# Editing a minibinder against an HK97 gp10 family phage protein

Target, an HK97 gp10 family phage protein from Actinomycetota (possibly one domain of it): MSNERSQREQDARRRLDMVAAAARNESAAAQVLVDEFVAEAKRRGLRPEPLQAVLLNGTRVKSDQEGWYLNSRRTLAIAPDGRFFQLLATGSFLTRFTGVRLHPSPPPIEVGRGGRDGETGDLKDFLARTLDEYSRRQA

Starting binder, 76 residues: DDEEEELEEAIEFFVDLLEEYYIFNNISPAEIYQIAALIRDGAKDLEDLAIYMRVLAEDNDPAFQFLREAFKKYLQ

A model of the two together, with the target as the first chain:
């Protein structure tokens, strides 16, 4: 009984550790792509813009960060220092006036994996499209 | 059957909690998605689910500290 439960717990730990290691490797590879995007955006002189967060009720509020939106829904962004942001946030009724502080997250190599809401595809393709879109807007 | 339904509801509750939680704790979206898949495939009963949740909560990564408190509320 206790040995069986202990082994099930050890197996769960091993499986979760493997997931964490794979995620770190994926995020490291994705960060290389993000860094290349930032270098190219700076080379092109693309100006970052103030980023808005999206509250769980759909309301857009100001944030403490500037950067480039990566997708048409404006739920993902990259700051000029190479940090990656998911723009969903929690807030209270006061958040409309105070804004939110964004926290960076590790970038994924594939956007929208798992079929959960919104756009899906390779991060590389989103980055390339973003460079072109901001170049056109600011040309 | 009622036990299978209860397990499925419990799994989806904790998966939803994990996915909401990653937004605020700098966990990779890929990692959260894979953890959710692992729980859905691996938890055959509520005890299995509790084991996965306890292992996650025992991770010393600061990002999981919030999950540790939330899981304790539901697994006591």

The site has two parts. A helical stretch of the target presents charged residues (Arg5, Arg8, Glu9, Arg13, Arg15) alongside nonpolar ones (Ala12, Leu16, Val19, Ala23), facing binder helices 2 and 3. A strand and loops, including Gln86, Leu88, Thr90, His103 and Arg113, meet binder helix 1, the following loop and the start of helix 2.

All structures and outcomes here are computed, not measured. Each variant is compared with the parent sequence, meaning the best design up to that point.

## A30T and Q34M

The predicted effect of A30T with Q34M is strongly positive. In binder helix 2, Thr30 rests against target Ala23 and Glu26, where alanine made little contact. Met34 keeps glutamine's contact with target Val19 and adds Ala22 and Ala23. Better coverage of this nonpolar patch probably helps, though neither edit is tested alone. Both carry forward.

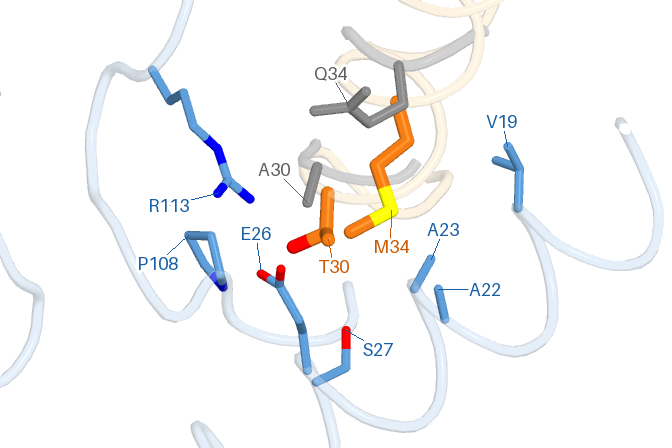
Q34M and A30T near target Val19, Ala22, Ala23 and Glu26, with old side chains gray, new ones orange and target residues blue. Throughout, dashed lines are the polar contacts of just the one model drawn; the text counts only contacts that most of the models share.

## I23L and Y33S

I23L with Y33S is predicted to be deleterious. Leu23 in helix 1 gains contact with target Leu88, but Ser33 in helix 2 only grazes target Arg113 and Gly114, which the tyrosine covered. Several other contacts also disappear, so the lost ring may not be the explanation. The parent sequence stays.

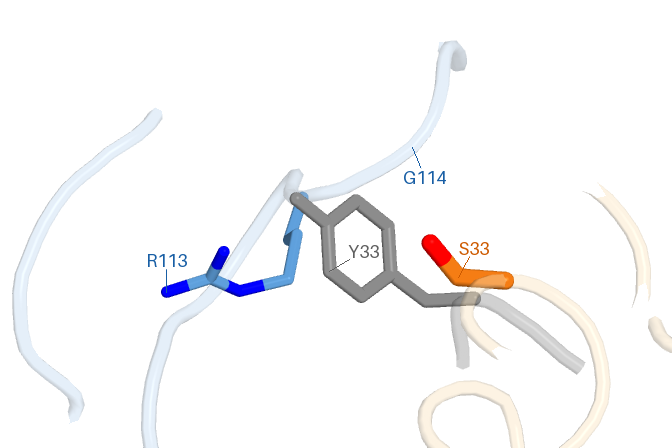
Y33S beside target Arg113 and Gly114.

## T30M and V55L

With T30M and V55L, predicted affinity falls sharply. Binder Met30 trades target Ala23 for Arg113, while Leu55 in helix 3 adds target Ala12. Binder Phe24 and Pro29 lose contacts, suggesting that the larger side chains shift the fit. Neither edit is kept.

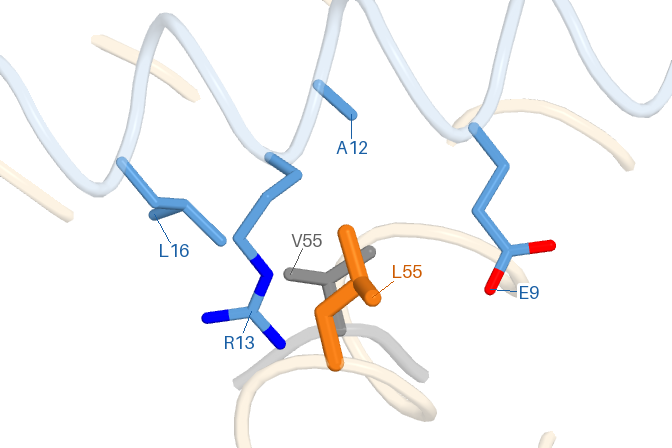
V55L among target Glu9, Ala12, Arg13 and Leu16.

## I51F and L56F

I51F with L56F is predicted to be strongly deleterious. Both helix 3 positions retain their target partners, Arg8 and Glu9 for position 51 and Leu16 for position 56, and Phe51 also reaches target Arg5. The contacts don't explain the drop, although the rings may be too bulky. Both are discarded.

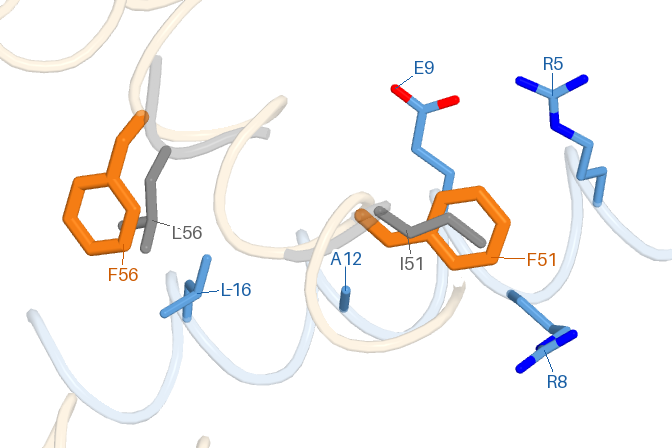
I51F and L56F with target Arg5, Arg8, Glu9 and Leu16.

## D2E and I27K

Predicted affinity rises with D2E and I27K. Binder position 2 has no lasting target contact either way, and loop position 27 only brushes target Gln86 and Ser105, plus Pro106 as lysine. The contacts offer no clear reason for the gain. Both edits join the parent sequence.

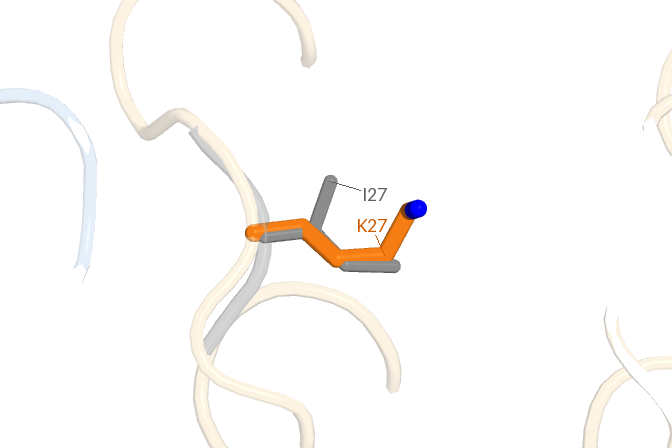
I27K, with no target residue near enough to draw.

## M34D and E47D

The predicted effect of M34D with E47D is strongly negative. Binder Asp34 gains a salt bridge to target Arg113 but gives up Ala22, Ala23 and Glu26, leaving a charge against Val19. In helix 3, the shorter Asp47 loses glutamate's salt bridges to target Arg5 and Arg8. Either loss could matter, and neither edit is retained.

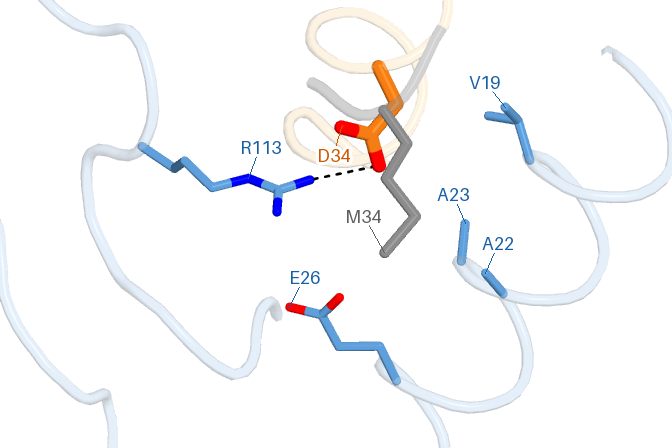
M34D near target Val19, Ala22, Ala23, Glu26 and Arg113.

## L38R and V55Y

L38R with V55Y is predicted to be strongly deleterious. In the parent sequence, binder Leu38 and Val55 both lie against target Leu16. The variant cannot be placed reliably, so its contacts are unknown, but a charge and a large ring plausibly suit that nonpolar spot poorly. The parent sequence stands.

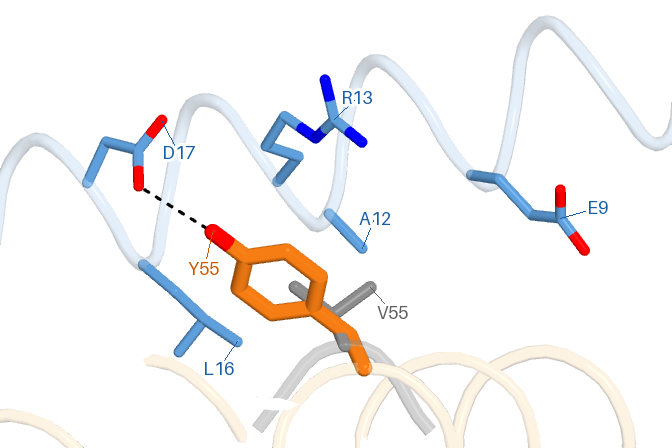
V55Y with target Ala12, Arg13, Leu16 and Asp17.

## N26D, I35V, E47D and L56K

Predicted affinity falls steeply with N26D, I35V, E47D and L56K. Binder loop residue 26 loses its backbone hydrogen bond to target Ser105, and Asp47 again loses its salt bridges. Binder Val35 and Lys56 still touch target Leu16, but offer it a smaller side chain and a charged one. The blame cannot be divided, and all are dropped.

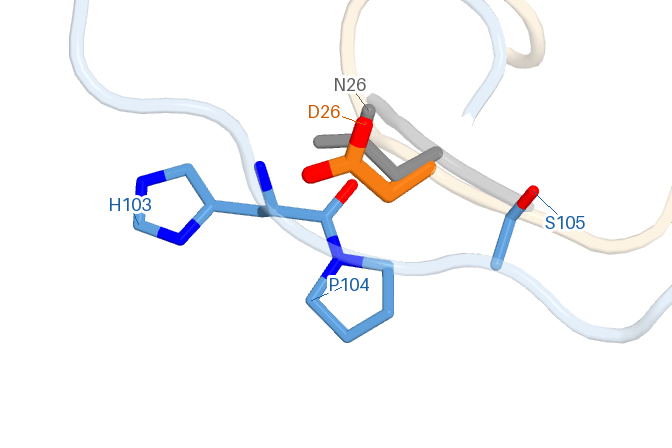
N26D beside target His103, Pro104 and Ser105.

## E47S and E58Q

E47S with E58Q is predicted to be neutral. Binder Ser47 replaces its salt bridges with a hydrogen bond to target Arg8, while Gln58 sheds both a bridge to target Arg13 and a likely repulsion from Glu9. These helix 3 bridges therefore look replaceable, perhaps because other changes compensate. The parent sequence is unchanged.

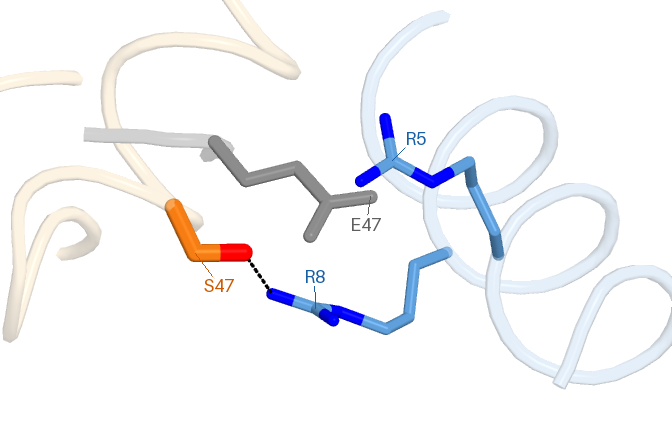
E47S near target Arg5 and Arg8.

## N26L, Y33E, L38I and L56N

Together, N26L, Y33E, L38I and L56N have a strongly negative predicted effect. They alter both binder leucines that meet target Leu16, along with the residues facing target His103 and Arg113. No trustworthy binding arrangement emerges, so the cause stays open and nothing carries forward.

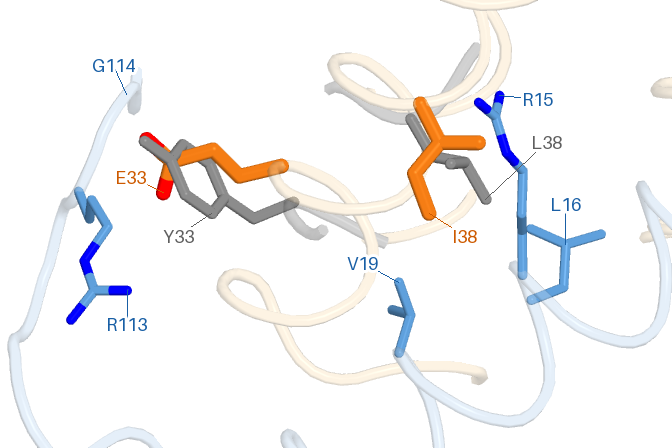
L38I and Y33E with target Arg15, Leu16, Val19, Arg113 and Gly114.

## E20Y, I23V, D45P and R54Q

The combination of E20Y, I23V, D45P and R54Q is predicted to be strongly deleterious. In the parent sequence, binder Ile23 touches target Leu88 and binder Asp45 pairs with target Arg8, while positions 20 and 54 make little or no contact. Proline removes that charge and could distort the loop, but the variant's placement is too uncertain to tell. The set is discarded.

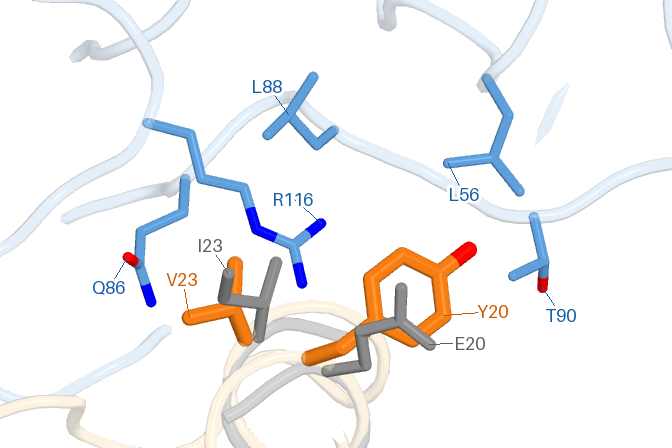
I23V and E20Y, laid onto the earlier design's pose, near target Leu56, Gln86, Leu88 and Thr90.

## N26Y and E31W

Predicted affinity falls with N26Y and E31W. Trp31 in helix 2 adds target Ala20 to its Ala23 contact, but binder Tyr26 loses the backbone hydrogen bond to target Ser105. Binder Pro29 and Ile35 also come away from target Gln86 and Leu16, as though the rings disturb the seating. Neither edit stays.

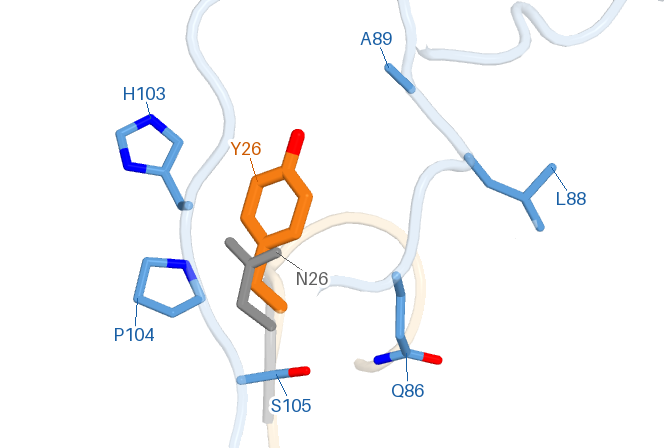
N26Y near target Gln86, His103, Pro104 and Ser105.

## F24K, Y33E, G42N and V55I

F24K, Y33E, G42N and V55I are predicted to be neutral as a group. Lys24 in helix 1 largely abandons the target patch of Leu56, Leu88, Ala89 and Thr90. Meanwhile, binder Glu33 forms a salt bridge with target Arg113, Asn42 hydrogen-bonds to target Arg15, and Ile55 adds target Ala12. Gains and losses may cancel, and the parent sequence remains.

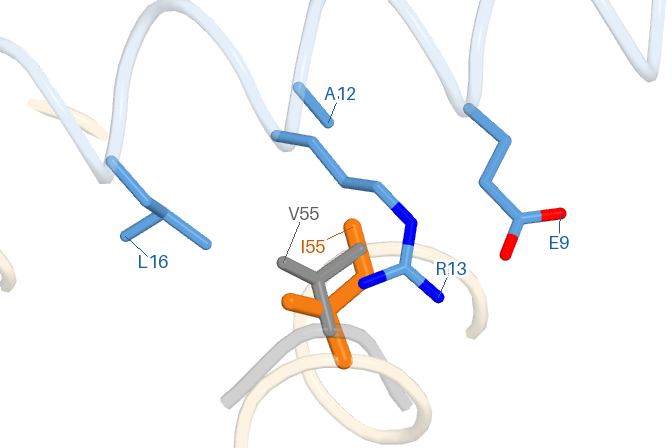
V55I among target Glu9, Ala12, Arg13 and Leu16.

## I23L, G42K, V55I and D59K

The set I23L, G42K, V55I and D59K is predicted to be beneficial. Lys59 in helix 3 forms a salt bridge with target Asp17, where aspartate had no stable partner. Binder Ile55 adds target Ala12, and Leu23 adds target Gln86. Lys42 in helix 2 lies against target Arg15 despite their like charges. The new charge pair is a plausible contributor, but is not isolated. All four carry forward.

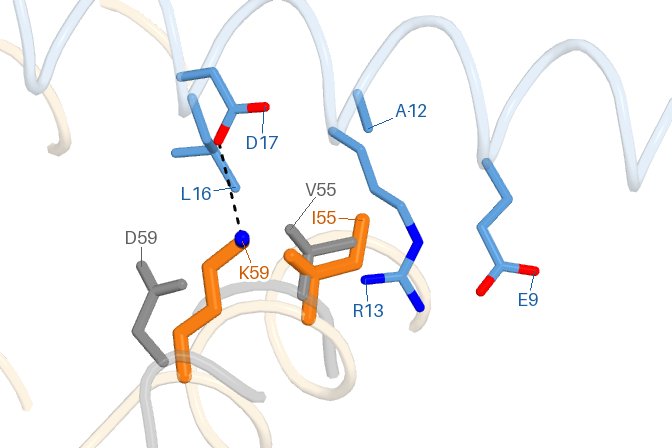
V55I and D59K with target Ala12, Arg13, Leu16 and Asp17.

## E19R and Y33S

Predicted affinity is essentially unchanged by E19R with Y33S. Arg19 in helix 1 reaches the backbone of target Gly114, and binder Ser33 now hydrogen-bonds to the backbone of target Arg113. These polar contacts may replace the ring's packing, so tyrosine appears dispensable in this setting. Neither edit is adopted.

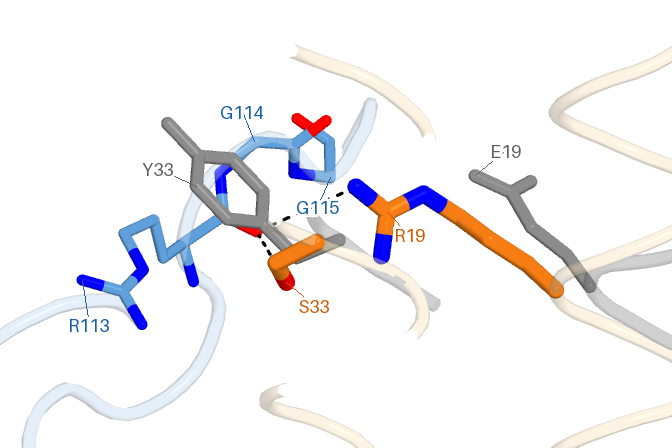
Y33S and E19R beside target Arg113, Gly114 and Gly115.

## F24R, E47D, D48E and Y52V

The predicted effect of F24R, E47D, D48E and Y52V is negative. Binder Arg24 retains only target Thr90, and Asp47 loses its salt bridges, although Glu48 still pairs with target Arg8. In helix 3, the small Val52 hardly reaches target Ala12 and Leu16 and cannot hydrogen-bond to Arg15. Any of these losses could contribute, and the parent sequence is kept.

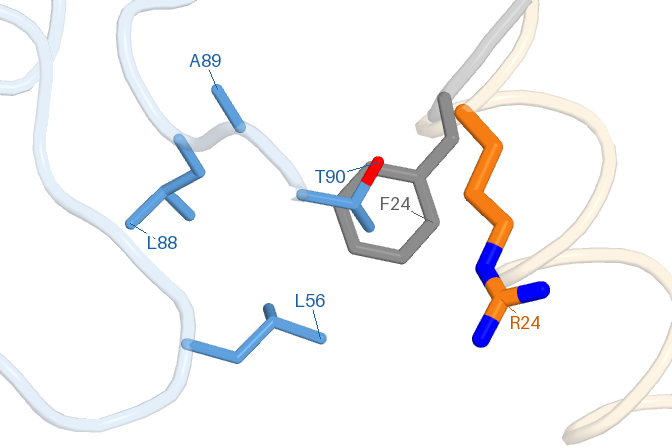
F24R near target Leu56, Leu88, Ala89 and Thr90.

## The resulting design

The best design carries D2E, I23L, I27K, A30T, Q34M, G42K, V55I and D59K, and its predicted affinity is far above the starting binder's.

Final sequence: DEEEEELEEAIEFFVDLLEEYYLFNNKSPTEIYMIAALIRDKAKDLEDLAIYMRILAEKNDPAFQFLREAFKKYLQ

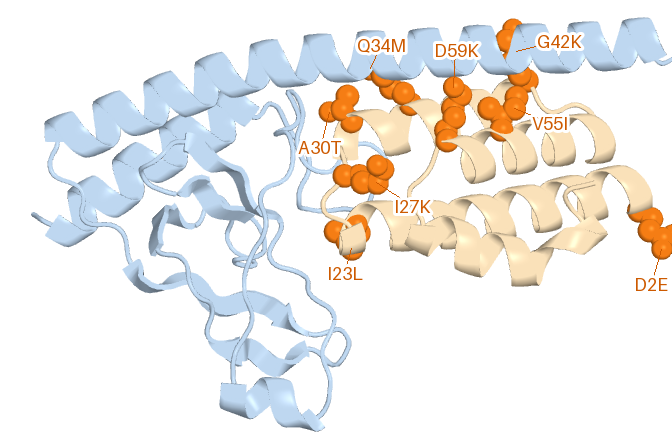
The final complex, with the target pale blue, the binder pale orange and side chains that differ from the start as orange spheres.

## What this target wants

The predictions favor nonpolar coverage of the target helix from Ala12 to Ala23. Binder Ile35, Leu38, Tyr52, Ile55 and Leu56 surround target Leu16, and Met34 and Thr30 extend the cover. On the other part of the site, the favored design sets binder Leu23 and Phe24 against target Leu88 and keeps Asn26, with its backbone hydrogen bond to target Ser105.

Around this core, the predictions favor complementary charges: binder Asp45, Glu47 and Asp48 near target Arg8, and Lys59 opposite target Asp17. Binder positions 33, 47 and 58 accept some other polar residues in certain combinations.

Since every variant combines edits, the cautions are inferences. The predictions argue against charges at binder positions 34, 38 and 56, aromatic rings at 51, 55 and 56, aspartate at 47, and replacing Asn26.